# An antibody Fv against the helical face of archaeal ribonuclease P

The binder covers a mostly helical surface of a ribonuclease P protein from Archaea, where polar and charged side chains lie beside a patch of leucines and valine. All structures and changes in binding described here come from computation, not from measurement.

Target sequence: MGKRGKRSRTPKAQRTANARQIQSSLIHLLEVTESKDSILAHSSAKQILSLSRKHRLSLPSKAKSLLCRKCEIPFVYGSNVRTRIKNGMKIVTCLSCQNIRRYVVK

Starting design: VH: QVQLVQSGAEVKKPGSSVKVSCKASGGFLFGNLTHWVRQAPGQGLEWMGIILPLLRFEYYNQRFKGRVTITADESTSTAYMELSSLRSEDTAVYYCAREGYDGSKGYQYFVWGQGTLVTVSS VL: DIVMTQTPLSLSVTPGQPASISCRSSQSFLLDNGDTYFHWYLQKPGQSPQLLIYEVSNRFSGVPDRFSGSGSGTDFTLKISRVEAEDVGVYYCMQLRKLRLTFGQGTKLEIK

Structure prediction before any mutation:
Amino acid sequence: MGKRGKRSRTPKAQRTANARQIQSSLIHLLEVTESKDSILAHSSAKQILSLSRKHRLSLPSKAKSLLCRKCEIPFVYGSNVRTRIKNGMKIVTCLSCQNIRRYVVK
Amino acid sequence: QVQLVQSGAEVKKPGSSVKVSCKASGGFLFGNLTHWVRQAPGQGLEWMGIILPLLRFEYYNQRFKGRVTITADESTSTAYMELSSLRSEDTAVYYCAREGYDGSKGYQYFVWGQGTLVTVSS
Amino acid sequence: DIVMTQTPLSLSVTPGQPASISCRSSQSFLLDNGDTYFHWYLQKPGQSPQLLIYEVSNRFSGVPDRFSGSGSGTDFTLKISRVEAEDVGVYYCMQLRKLRLTFGQGTKLEIK
């Protein structure tokens, strides 16, 4: 009478779970690729953000360290991103678009 | 849990080609990295290549000098590895391995297929 | 290319005794973000490889606590505090970098 599995009643939940897995694979790809300025890295960064928008997924912390959320490019540390600590905050500046993000340092 | 089911064992003559399939029983392959790895009898593991169908990306071990072609069919959730110009030293068990992700623990791991024995004999 | 060298290539152990397997890489696996994708796998006879230790030192779910991993930079170690008969097989170190998998040669563990 109510023994139905929740998985069979939530096709939207499965689509969201699939999107999370795709996004996780792209984040891992972006992290382990050597050339952060490659076409593959740029495509991965854009797709990571597109999946968050399309499926209303919060962006994982690892992805925040790997890409600019505004101009959607991969970060190349020592080149297009600056990180500073000020007043207990981590301040990340994209040097390509000047976007600034602030995170509480734990 | 995703399971990877590979095609059955094959016996091939030198100079021919083999195409091994790897089907994801969870029905989803498109956005995941899939590797192909082989193991000759009594030997270690040798990486052959990778595919990510979502980005139309393939990358191969240059040791195979263009003899390997990796493809995927999204509609059947199946990846394929084709090895051409077979030689006796290509006798091996061929594995597909797909990245898995544990969202609750935040780590990457690999799910492996059961392996496909390809025997190349004169 | 990265070369991973395991020592020893073969290990014969009396049940209950410890075992230690080393893996040395020609290049460091530390990524710019501090992660190290270095793993240990066990291939039991007739089976596909199965994960033991991920990211240097973390035991995979269901792996007994007699298995431990350690290391940094280019040198990594798998330890088994008390070898049991079910531990027989070939142990591989593996890492993912530059979009490819690199494996050590394998260490065959046998019961004496």

Binder residues carry the label VH or VL and are numbered sequentially along each chain. Each variant is made from the best design so far and compared with it.

## The VL loops and CDR-H1

What does VL L99S do in CDR-L3?

Prediction: The modelled interface deteriorates, so leucine stays. VL L99 rests against target L29, V32 and T33, whereas the serine variant cannot be placed on the target with confidence. A small polar side chain is probably a poor cover for this largely nonpolar patch.

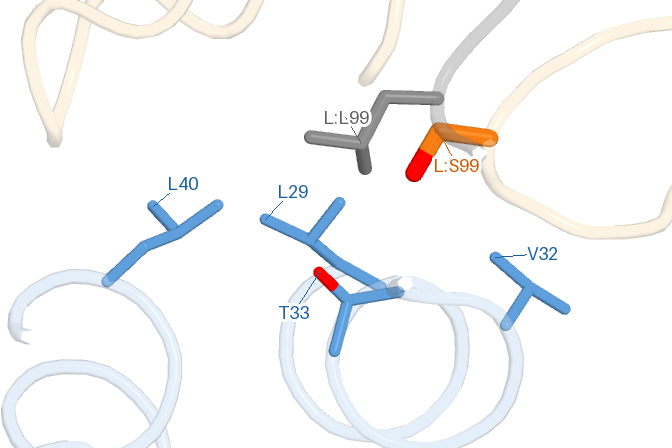
VL L99S near target L29, V32, T33 and L40, with the old side chain gray, the new one orange and target residues blue. Throughout, dashed lines are the polar contacts of just the one model drawn; some don't hold up in repeat predictions, and the text doesn't count them.

How does VL L96N fare in the same loop?

Prediction: This variant is expected to be a much stronger binder, and the substitution is carried forward. Leucine touches target H28 and V32; asparagine stays against H28 and hydrogen-bonds to it through its own backbone. Elsewhere, VH L55 meets target S44, VH F57 meets target L29, and the VH Y101 backbone bonds to target Q21. Some contacts disappear, including the hydrogen bond from VL N33 to target E31. The benefit may therefore come from a resettling of the whole interface as well as a more polar neighbour for the histidine.

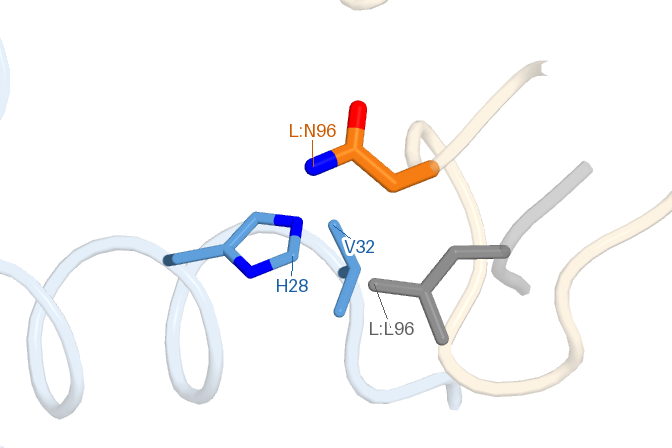
VL L96N beside target H28 and V32.

What follows when VH F28T replaces a ring in CDR-H1?

Prediction: The modelled interface is about as good as before, and phenylalanine stays. Its ring lies against target N18, while threonine finds no lasting partner. VH Q108 regains contact with target H28, which may offset a small loss.

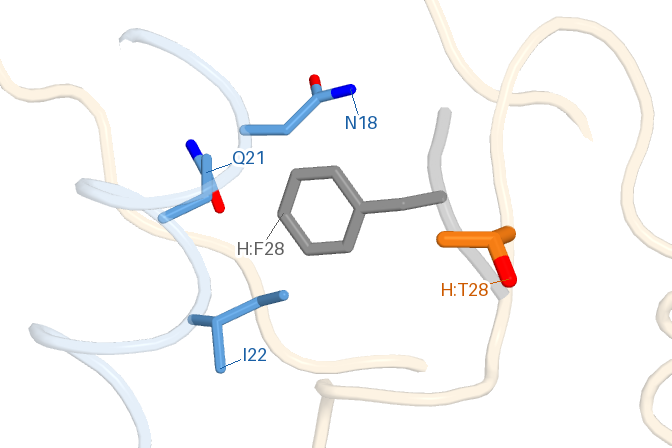
VH F28T with target N18, Q21 and I22.

Does a larger side chain in CDR-L1, VL L31Y, matter?

Prediction: Expected binding hardly changes, so leucine is retained. It only grazes target E31, and tyrosine makes no consistent contact. The added ring and hydroxyl appear to go unused.

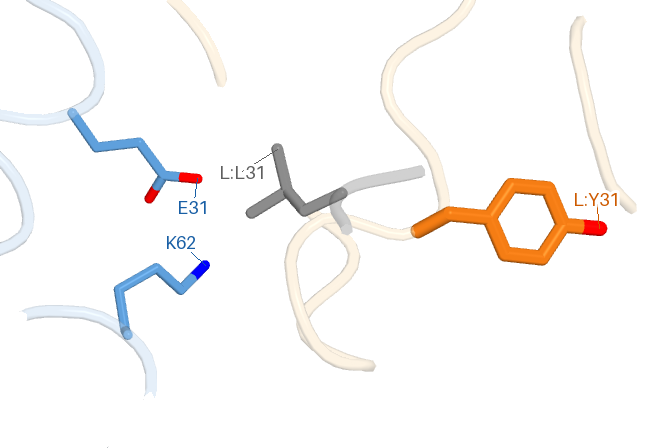
VL L31Y with target E31 and K62.

What about a polar ring in CDR-H1, VH F28H?

Prediction: By the model, this variant is about equally likely to bind, and it is set aside. Histidine touches target I22, where phenylalanine touches target N18. VH F57 leaves target L29 and VL D35 approaches the similarly charged target E31, with no evident net cost.

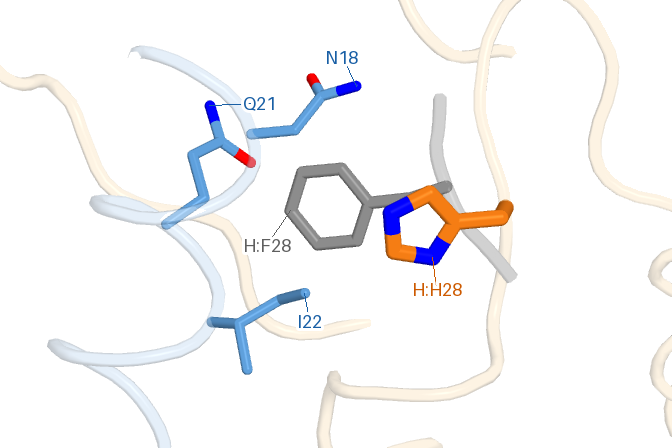
VH F28H near target N18, Q21 and I22.

What happens when VH N32P puts proline into CDR-H1?

Prediction: The substitution is predicted to strengthen binding and is kept. Asparagine only brushes target Q21 and S25, but proline sits against target Q21 and I22. Nearby, the VH G27 backbone gains hydrogen bonds to target Q14 and N18, and the VH L29 backbone gains one to target N18. Proline offers a nonpolar ring and restricts backbone motion, so it plausibly both fits the helix and holds the loop in a useful shape.

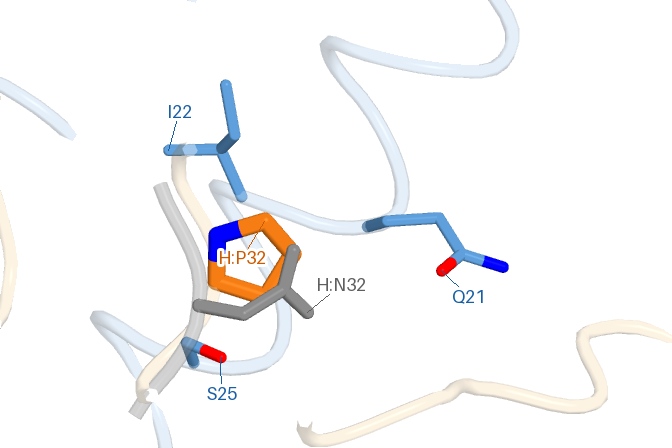
VH N32P beside target Q21, I22 and S25.

## CDR-H3 and CDR-H1 along the target helix

How does the CDR-H3 substitution VH Y101S compare?

Prediction: Modelled binding stays level, and tyrosine remains. Its packing against target S24 gives way to a hydrogen bond from serine to the same residue. VH L33 also picks up target L29, while VH G27 loses its bond to target Q14. These exchanges seem to balance.

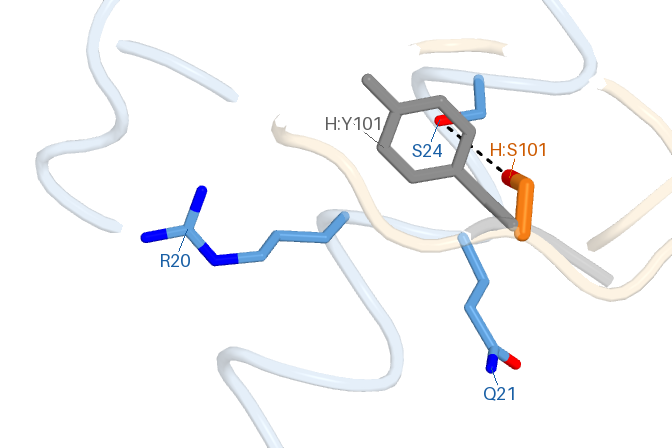
VH Y101S with target R20, Q21 and S24.

What does VH F28T do now that the loop contains VH P32?

Prediction: No clear change in binding is expected, and the variant is not kept. Phenylalanine in this design contacts target Q21, whereas threonine contacts target N18 and I22. The loop's backbone bonds to target Q14 and N18 vanish, perhaps compensated by VH L55 reaching target L40 and VL D35 settling against target K62.

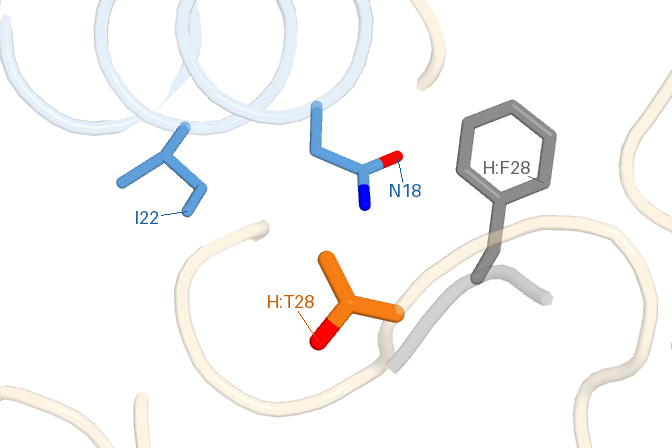
VH F28T near target N18 and I22, with the old binder laid onto the new pose.

And the smaller serine of VH F28S?

Prediction: The modelled interface neither improves nor deteriorates appreciably, so phenylalanine stays. Serine gives up the contact with target Q21 and forms no stable replacement. The same backbone bonds are lost, and VH L55 again reaches target L40. The contacts do not fully explain why these losses cost so little.

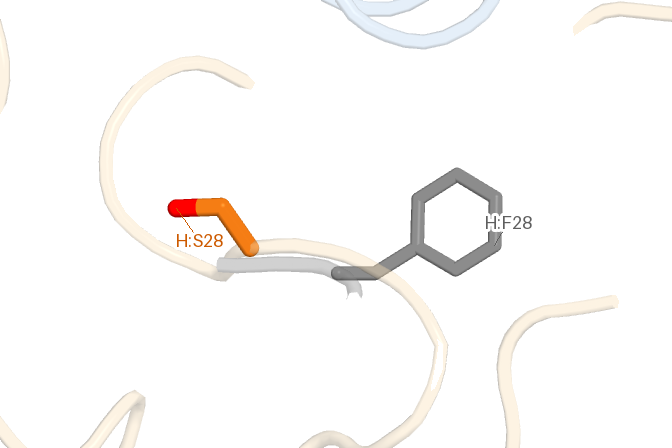
VH F28S, with the old binder laid onto the new pose and no target residue close enough to draw.

What comes of adding a hydroxyl to the ring with VH F28Y?

Prediction: This is expected to be a comparable binder, and it is not adopted. Tyrosine keeps the contact with target Q21, adds target A17 and hydrogen-bonds to target R9. Extra contacts need not help, possibly because an exposed hydrogen bond merely replaces one with water.

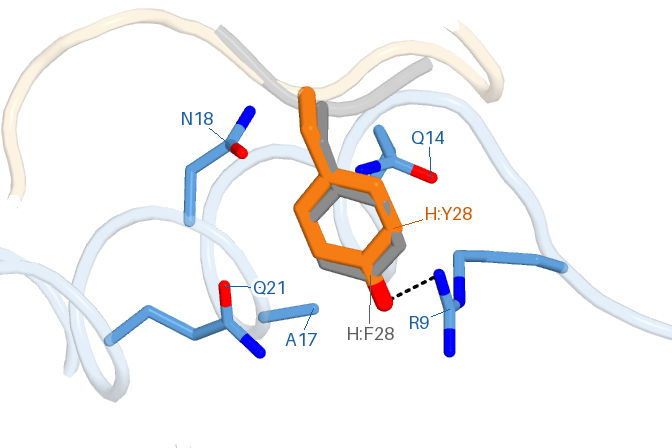
VH F28Y among target R9, Q14, A17, N18 and Q21.

What if the neighbouring glycine gains a side chain, as in VH G27N?

Prediction: Computed binding is much the same, and glycine remains. Its backbone bonds to target Q14 and N18, while asparagine concentrates on Q14 through packing and both backbone and side-chain hydrogen bonds. The bonds from VH L29 to target N18 and VH R98 to target Q21 are lost, suggesting that contacts are simply redistributed.

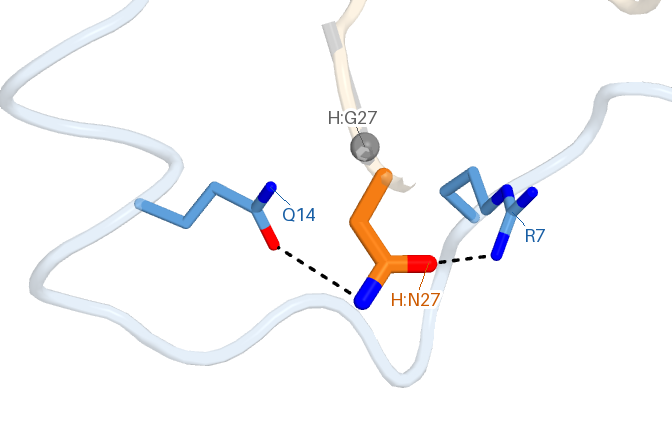
VH G27N with target R7 and Q14.

## The VH loops across the helical face

What is the effect of VH Q108Y in CDR-H3?

Prediction: The modelled interface improves, making this the best design so far. Glutamine touches target H28 and hydrogen-bonds to its side chain, as well as to the side chain and backbone of target S24. Tyrosine lies against both residues and bonds to the backbone of each. VH Y101 also gains contact with target K62, although CDR-H1 loses some contacts. A broad, rigid ring with a polar tip probably fits this stretch of helix better than a flexible amide.

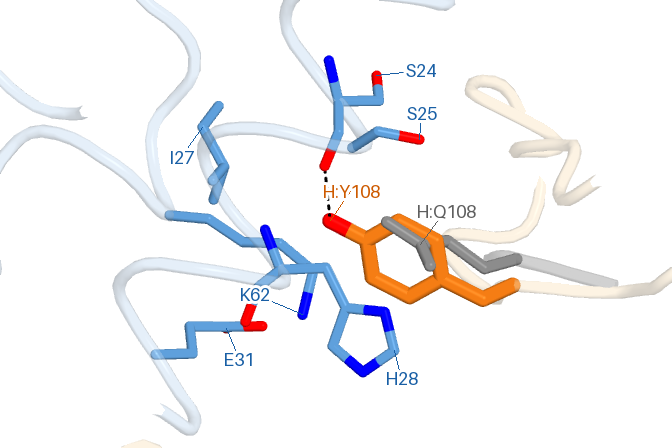
VH Q108Y among target S24, S25, I27, H28, E31 and K62.

How does a hydroxyl on a short side chain, VH Y108S, compare?

Prediction: By the model, the variant is less likely to bind, so tyrosine is retained. Serine maintains none of the packing or hydrogen bonds with target S24 and H28, and VH Y101 parts from target K62. The position appears to need reach and surface area as well as a polar group.

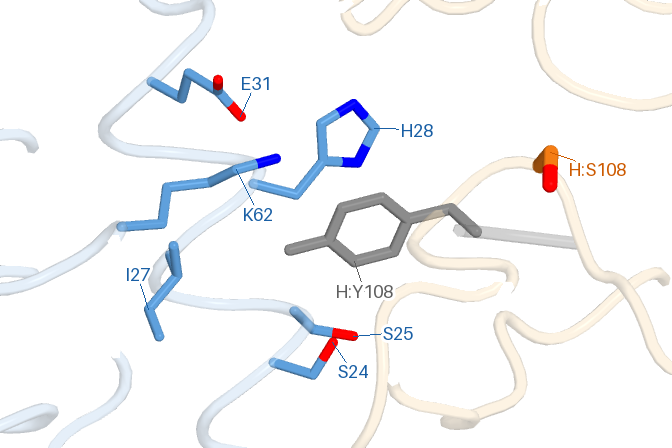
VH Y108S among target S24, S25, I27, H28, E31 and K62.

What does exchanging one ring for another, VH F57H, do in CDR-H2?

Prediction: It is predicted to weaken binding, and phenylalanine stays. VH F57 spans target L29 and L40, but histidine touches only L40. VL L31 also loses contact with target E31. The smaller, more polar ring is probably a poorer match for a surface made of leucines.

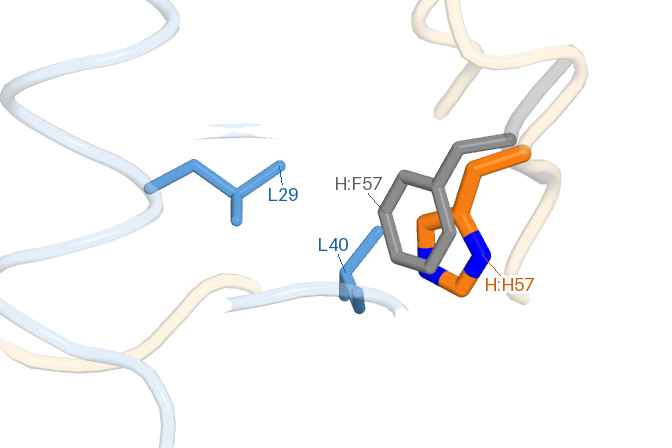
VH F57H beside target L29 and L40.

How does VH F28T behave with VH Y108 in place?

Prediction: Expected binding is again essentially unchanged, and the substitution is left out. Phenylalanine rests on target N18, which threonine only skims. As with the other variants at this position, the ring seems to contribute little.

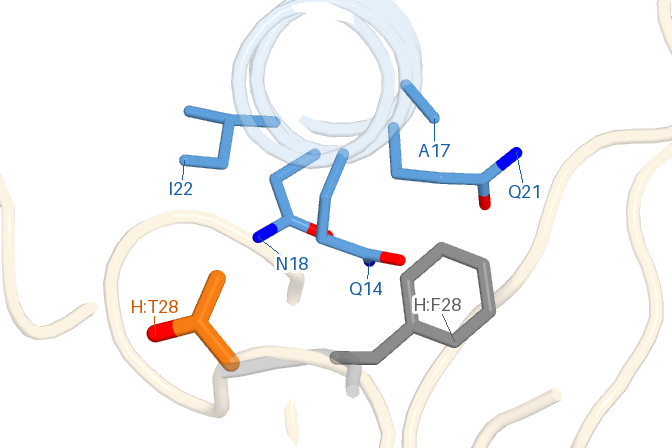
VH F28T with target Q14, A17, N18, Q21 and I22.

## The whole interface

The best design overall is VL L96N + VH N32P + VH Q108Y. It is expected to be a much stronger binder than the starting design, and its interface is modelled with confidence.

Final design: VH: QVQLVQSGAEVKKPGSSVKVSCKASGGFLFGPLTHWVRQAPGQGLEWMGIILPLLRFEYYNQRFKGRVTITADESTSTAYMELSSLRSEDTAVYYCAREGYDGSKGYYYFVWGQGTLVTVSS VL: DIVMTQTPLSLSVTPGQPASISCRSSQSFLLDNGDTYFHWYLQKPGQSPQLLIYEVSNRFSGVPDRFSGSGSGTDFTLKISRVEAEDVGVYYCMQNRKLRLTFGQGTKLEIK

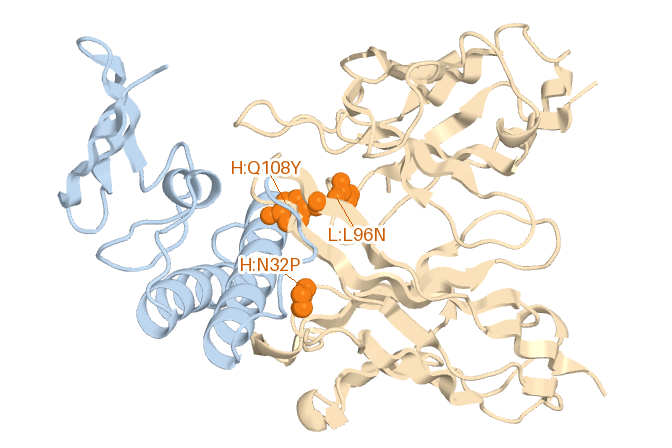
The whole complex, with the target pale blue, the binder pale orange and the side chains from VL L96N + VH N32P + VH Q108Y as orange spheres.

Around target H28, the predictions favor residues that combine close packing with hydrogen bonds: asparagine at VL 96 and tyrosine at VH 108. VH E99 and VL Y37 also contact this histidine, while VL D35 and VL K98 form salt bridges with target K62 and E34 respectively, though no variant tests those positions.

In CDR-H1, the predictions favor proline at VH 32, against target Q21 and I22. The substitutions tried at VH 27, VH 28, VH 101 and VL 31 make little difference to modelled binding, even when they add contacts.

Over target L29, V32 and L40, the predictions favor sizeable nonpolar side chains, namely leucine at VL 99 and phenylalanine at VH 57. They argue against smaller, polar replacements on that patch, and against a short side chain at VH 108.